Interviewer: What surface of the target does the binder cover?

Designer: A patch of 2-methylisocitrate lyase made of a short strand, the loops around it and parts of nearby helices. Every structure and outcome here is a computed prediction, with no assay behind it.

Interviewer: The target sequence is: MNQLDKAIRFQALHQRDKAFVIPNPWDAGTARILASLGFEALATTSAGLAFSLGRRDAEGALTRAETLANAQQIVQATNLPVAADLENGFGDAPEVVAETIRLAAECGLVGGSIEDASGRKEQPIYDFSLSVERIAAAVESARSLPFPFVL

The starting minibinder is: MIYVLEGRTVDGRPLRREVDIADDASFPETVRELRRALEAVADRHDVATLEVIWPDGLPGLRVAN

A model of the two together, with the target as the first chain:
Amino acid sequence: MNQLDKAIRFQALHQRDKAFVIPNPWDAGTARILASLGFEALATTSAGLAFSLGRRDAEGALTRAETLANAQQIVQATNLPVAADLENGFGDAPEVVAETIRLAAECGLVGGSIEDASGRKEQPIYDFSLSVERIAAAVESARSLPFPFVL
Amino acid sequence: MIYVLEGRTVDGRPLRREVDIADDASFPETVRELRRALEAVADRHDVATLEVIWPDGLPGLRVAN
């Protein structure tokens, strides 16, 4: 099943009246087990990945490269559509967020989530205007893809 | 062991439910029971968010809309 077919299936899951349950594997092994249990899609987890690497989630220890490498391994482990926890997009600037979406699509992902947490204690949430620009950049990047990418 | 489901309805009311699963349950059995519990809450409420709060950092489950 190619990425377009997975993306269409994933979008359709969100358009149903009935909600669905999505599990969070942190590696290829857990992805295969969860797929065998009859789930319809998978989502990555930054907390699970950090813990599997012996790190604390609060320490912000994951790079974009580590996150996307993990996501790609999960994508390759099963035929299920996969969405990723993309944290804050791994940068403040809207253009970095847009780049992260394009790179996620290149890894075989069909969706992702972007949060507005800055990763800084002094201002833990981005200013509203910047947050709006970041969301707009993510949406524009996702819409430019040749398949539906669910945010 | 007690697992906690936390979330909110679409109108903003908090959702919280505890699920007691046998300590000797396998990982697949635990996942199946948590899936059933999440689906039961989602069937009774208009869920905006709902997820399992894992005590030990195990893989999470959540309702997606």

Each trial mutates the incumbent, the best binder so far. What comes of Val31Asn and Arg32Glu in the first helix, with Gly60Tyr in the fourth strand?

Designer: The starting binder has no reliable placement on the target, so the old residues have no known partners. Computed binding stays about level. The variant is equally unsettled, and the start remains the incumbent.

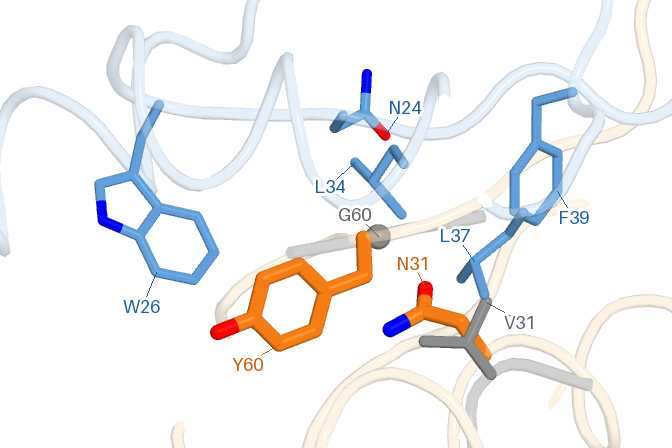
Val31Asn and Gly60Tyr with target Asn24, Trp26, Leu34, Leu37 and Phe39; old side chains are gray, new ones orange and target residues blue. Each close-up shows one of several predicted models, with close polar atoms joined by dashes; the discussion ignores those that don't recur across predictions.

Interviewer: What about Val31Leu and Arg32Tyr, with Ala64Ser in the fourth strand?

Designer: Again there are no established contacts to lose. The set is disfavored by the calculation, and with the binder still unplaced, I cannot say why.

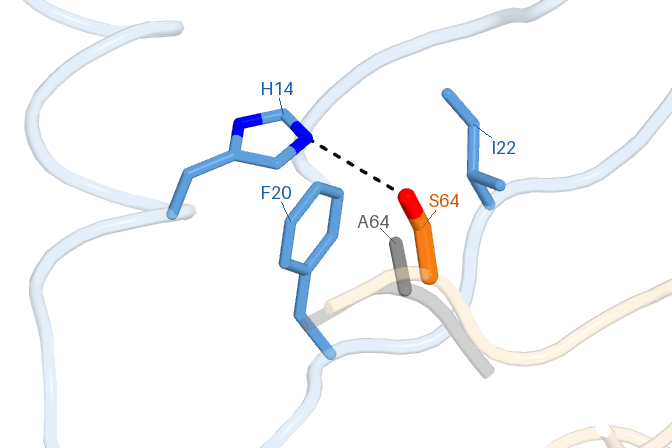
Ala64Ser with target His14, Phe20 and Ile22.

Interviewer: And Leu38Glu, in the first helix, with Gly60Glu?

Designer: Neither old residue has a known partner. Computed binding goes down. The pair adds negative charge, but no dependable pose emerges to show whether that matters.

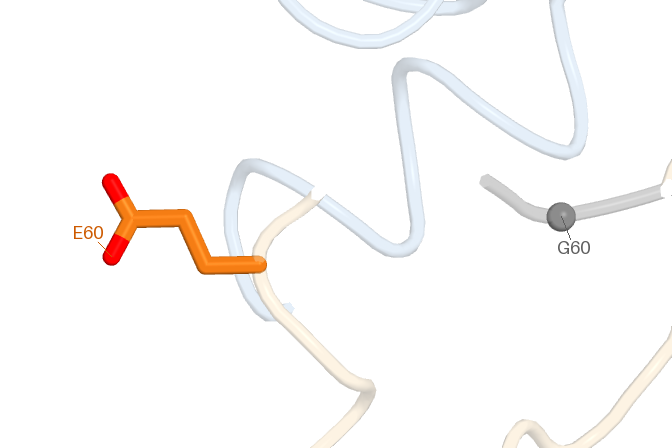
Gly60Glu, with the earlier binder superimposed on the new pose and no target residue within drawing range.

Interviewer: How does Asn65His fare alone?

Designer: This is the binder's last residue, with no defined contact. The swap is predicted to be harmless, but brings no gain and no settled pose.

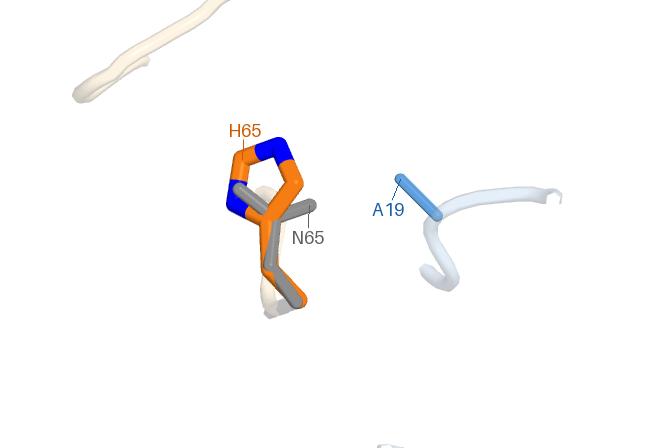
Asn65His with target Ala19.

Interviewer: What happens with Arg32Ala and Glu39Asn in the helix, plus Leu58Lys in a loop?

Designer: Their original partners are likewise unknown. Computed binding hardly moves, and this rearrangement of charges leaves the placement uncertain.

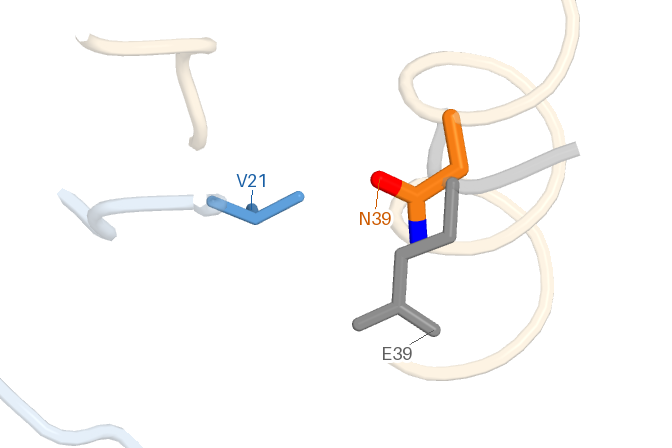
Glu39Asn with target Val21.

Interviewer: And Arg35Ile in the helix, Arg62Leu in the fourth strand and Asn65Ser?

Designer: None of the old residues has an assignable contact. The combination is predicted to be harmful. Trading arginines for hydrophobic residues yields no trustworthy interface here, so the cause stays open.

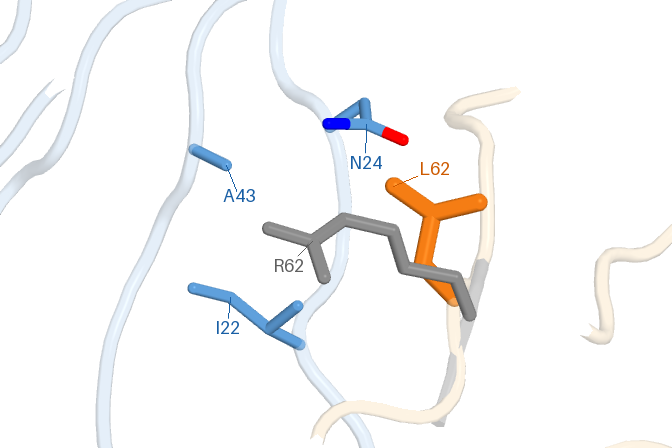
Arg62Leu with target Ile22, Asn24 and Ala43.

Interviewer: What do Arg35Trp, Gly60Ser and Ala64Val do?

Designer: They too start from the unplaced binder. This trio is favored by the calculation and becomes the incumbent, now with a defined pose. Trp35 rests against target Val21, Gly38 and Phe39. Ser60 forms a backbone hydrogen bond with target Asn24, and Val64 forms one with target Phe20 while packing against Phe20 and Ile22.

This suggests that the binder's fourth strand pairs with the target's strand while the tryptophan covers adjacent hydrophobic surface. The mutations arrive together, so none gets sole credit.

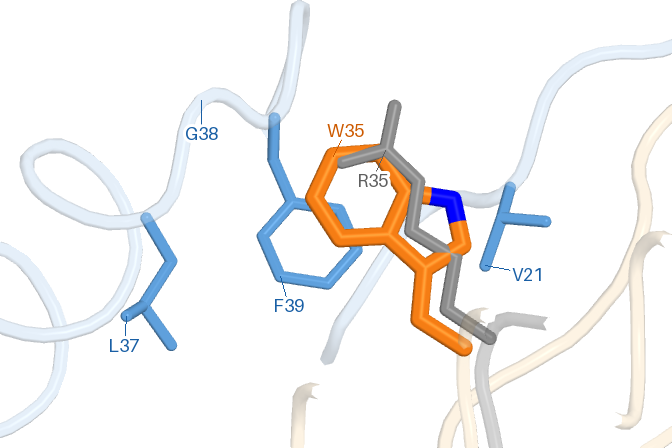
Arg35Trp with target Val21, Leu37, Gly38 and Phe39.

Interviewer: What about Ile53Ser, in the third strand?

Designer: Ile53 makes no lasting contact with the target. Computed binding goes up, and the mutation is carried forward. Ser53 has no lasting contact either, so the interface does not explain the gain.

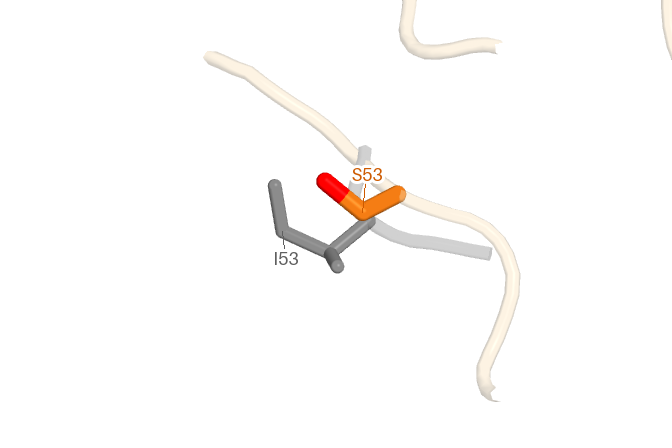
Ile53Ser, with no target residue within drawing range.

Interviewer: And Leu61His with Arg62Ile, in the fourth strand?

Designer: Leu61 sits against target Pro23 and Phe39, while Arg62 packs against target Ile22 and hydrogen-bonds with it backbone to backbone. The pair is predicted to be very harmful, and the pose becomes unreliable. A polar histidine may suit that hydrophobic site poorly, though Arg62Ile could also be responsible.

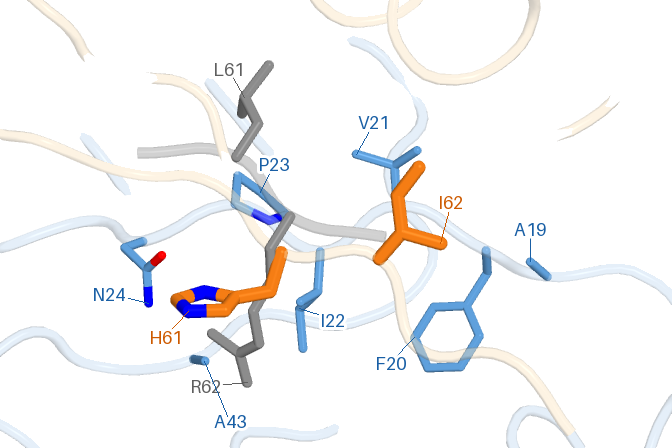
Leu61His and Arg62Ile, superimposed on the earlier pose, with target Ala19 through Asn24 and Ala43.

Interviewer: How does Leu38Phe do by itself?

Designer: The binder's Leu38 lies against target Val21. Computed binding goes down sharply. Phenylalanine only grazes that valine, and although binder Pro28 picks up target Ile33, binder Leu58 loses target Phe51. The larger, rigid ring probably fits badly and shifts the binder.

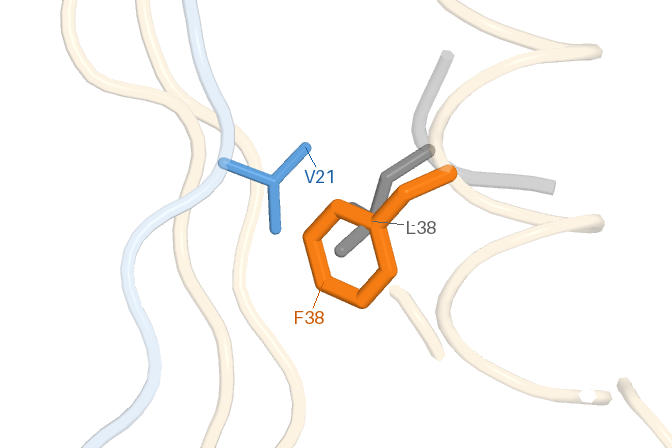
Leu38Phe with target Val21.

Interviewer: What of Glu39Leu with Leu61Arg?

Designer: The binder's Glu39 just brushes target Val21, and Leu61 contacts target Pro23 and Phe39. The calculation strongly disfavors the pair, and no dependable pose remains. I suspect the charge placed against hydrophobic surface at position 61, but the trial does not separate the mutations.

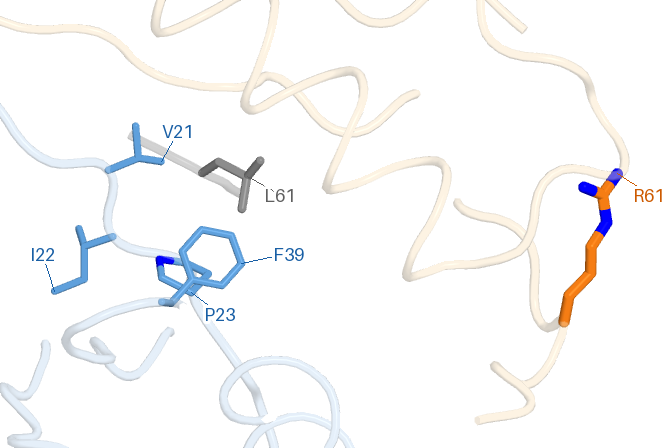
Leu61Arg, superimposed on the earlier pose, with target Val21, Ile22, Pro23 and Phe39.

Interviewer: And Val64Ser alone?

Designer: Val64 has its backbone bond to target Phe20 and packs against Phe20 and Ile22. Computed binding goes down steeply. Serine keeps the bond and the Phe20 contact but loses Ile22. Binder Asp43 gains a salt bridge to target Lys18, while binder Arg32 and Asn65 lose target Leu37 and Ala19, respectively. Backbone pairing apparently needs support from a hydrophobic side chain here.

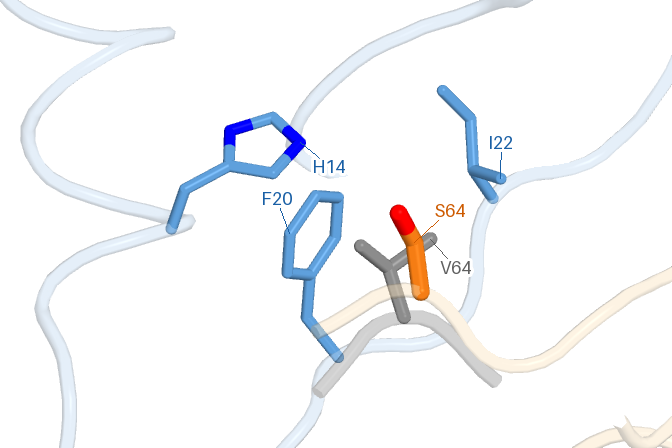
Val64Ser with target His14, Phe20 and Ile22.

Interviewer: What happens when Asp43Tyr, in the helix, accompanies Leu61Arg?

Designer: In the incumbent, Asp43 only skims target Lys18, and Leu61 lies against target Pro23 and Phe39. This is predicted to be severely harmful, with the placement again uncertain. Leu61Arg has now fared badly with different companions, which strengthens the suspicion against it.

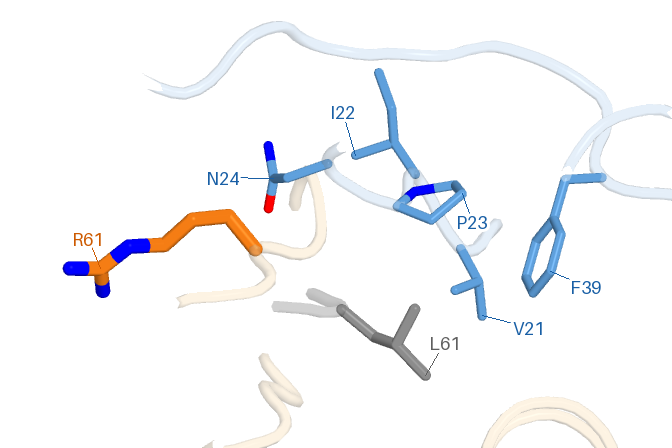
Leu61Arg with target Val21 through Asn24 and Phe39.

Interviewer: How about Val64Asn?

Designer: It replaces the same valine that covers target Phe20 and Ile22. The mutation is heavily disfavored by the calculation. Like serine, asparagine retains the backbone bond and Phe20 contact but gives up Ile22. Since it is close to valine in size, the missing quality is probably valine's branched, nonpolar shape, which also suits a strand.

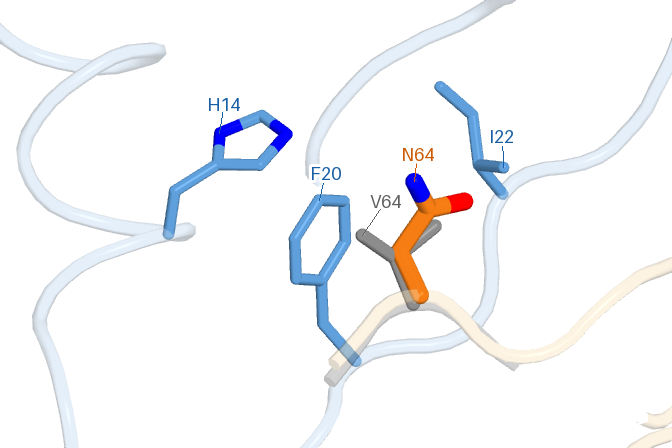
Val64Asn with target His14, Phe20 and Ile22.

Interviewer: And Gly57His in the loop, with Leu61Gln and Val63Ala in the strand?

Designer: Gly57 lightly touches target Ala47 and Phe51, Val63 lightly touches target Ala19, Phe20 and Val21, and Leu61 packs against target Pro23 and Phe39. Computed binding goes down a long way, and the pose is no longer reliable. Glutamine is uncharged, so polarity alone may be trouble at position 61, although the other mutations could contribute.

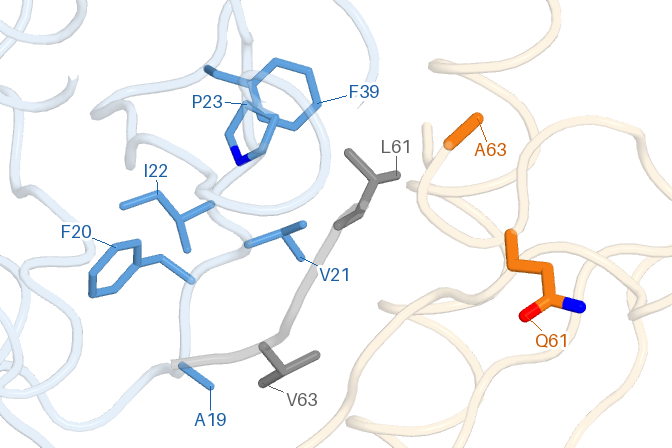
Leu61Gln and Val63Ala, superimposed on the earlier pose, with target Ala19 through Pro23 and Phe39.

Interviewer: What do Pro28Glu, in the helix, and Pro59Leu, in the loop, bring?

Designer: Pro28 rests on target Leu37, and Pro59 on target Asn24 and Trp26. The pair is strongly favored by the calculation and becomes the incumbent. Glu28 keeps the Leu37 contact, while Leu59 only grazes target Asn24, Pro25, Trp26 and Leu34. Nearby, binder Leu58 gains target Gly48, and the backbone of Ser60 makes a further hydrogen bond to target Asn24. Binder Val31, Arg32 and Asn65 lose target Leu34, Leu37 and Ala19, respectively.

Proline restricts the backbone, so removing it may let neighboring residues settle more closely. I cannot tell which replacement matters more.

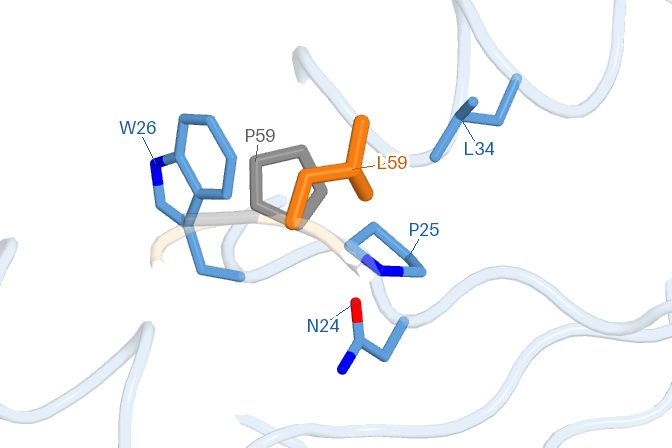
Pro59Leu with target Asn24, Pro25, Trp26 and Leu34.

Interviewer: What about Leu38Ile, Glu39Leu and Leu58Val?

Designer: The binder's Leu38 packs against target Val21, which Glu39 scarcely reaches, and Leu58 lies against target Trp26, Gly48 and Phe51. The set is predicted to be harmful. Yet Ile38 and Leu39 both pack against Val21, Val58 keeps the leucine's partners, and binder Val64 gains target His14. The contacts do not account for the decline, though isoleucine and valine may fit less snugly than leucine.

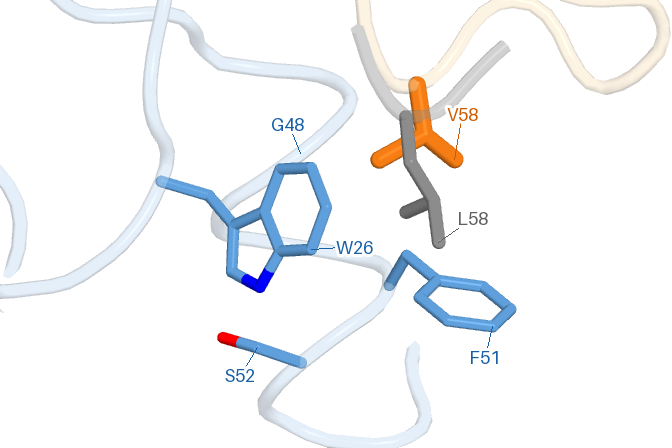
Leu58Val with target Trp26, Gly48, Phe51 and Ser52.

Interviewer: And Trp35Gln, Leu38Phe and Ser60Gln?

Designer: Trp35 covers target Val21, Gly38 and Phe39, Leu38 contacts target Val21, and Ser60 hydrogen-bonds to target Asn24 through both backbone and side chain. Computed binding goes down markedly. Gln35 retains only Phe39, Phe38 hardly reaches Val21, and Gln60 keeps just the backbone bonds, although binder Val31 and Arg32 regain target Leu34 and Leu37. Leu38Phe is costly alone in an earlier incumbent, so the share due to the other mutations is uncertain.

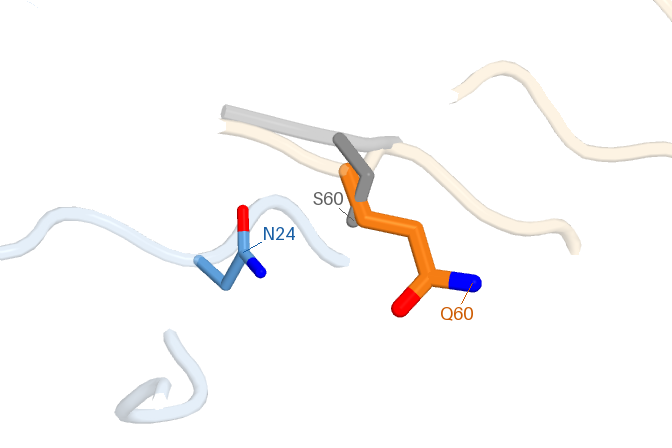
Ser60Gln with target Asn24.

Interviewer: Which design comes out best overall?

Designer: The one carrying Pro28Glu, Arg35Trp, Ile53Ser, Pro59Leu, Gly60Ser and Ala64Val. Its computed binding is far above the start's, and its interface is confidently predicted.

Its sequence is: MIYVLEGRTVDGRPLRREVDIADDASFEETVRELWRALEAVADRHDVATLEVSWPDGLLSLRVVN

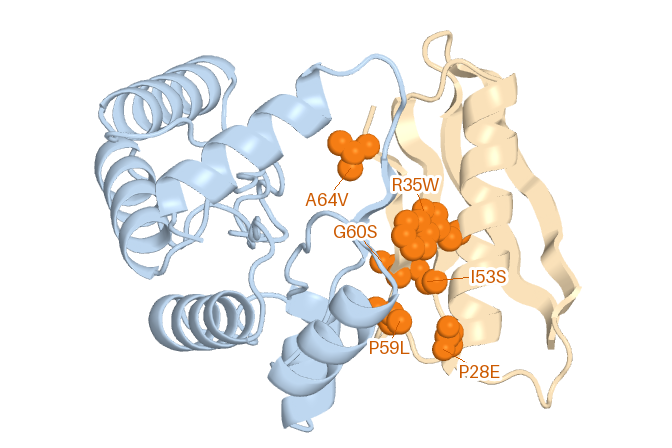
The whole final complex, with the target pale blue, the binder pale orange and side chains that differ from the start as orange spheres.

Interviewer: So what does this target want from a binder?

Designer: The predictions favor a strand paired with the target's strand and flanked by well-fitted hydrophobic side chains. Binder Ser60, Arg62 and Val64 make backbone bonds to target Asn24, Ile22 and Phe20, respectively. Position 64 does best with valine, which reaches both Phe20 and Ile22, and serine at 60 adds a side-chain bond to Asn24. Binder Leu61 covers target Pro23 and Phe39, and Leu58 covers target Trp26, Gly48 and Phe51.

On the binder's helix, the favored arrangement has a broad tryptophan at 35 over target Val21, Gly38 and Phe39, and leucine at 38 against Val21. Binder Phe27 adds packing with target Ile33 and Leu34, Glu28 with Leu37, and Val31 with Leu37 and Phe39. The predictions also favor replacing the prolines at 28 and 59 together, and serine at 53 for reasons the contacts do not reveal.

They argue against serine or asparagine at 64 and phenylalanine at 38, each tested alone. Polar or charged residues at 61 also look best avoided, though that evidence comes only from combined mutations.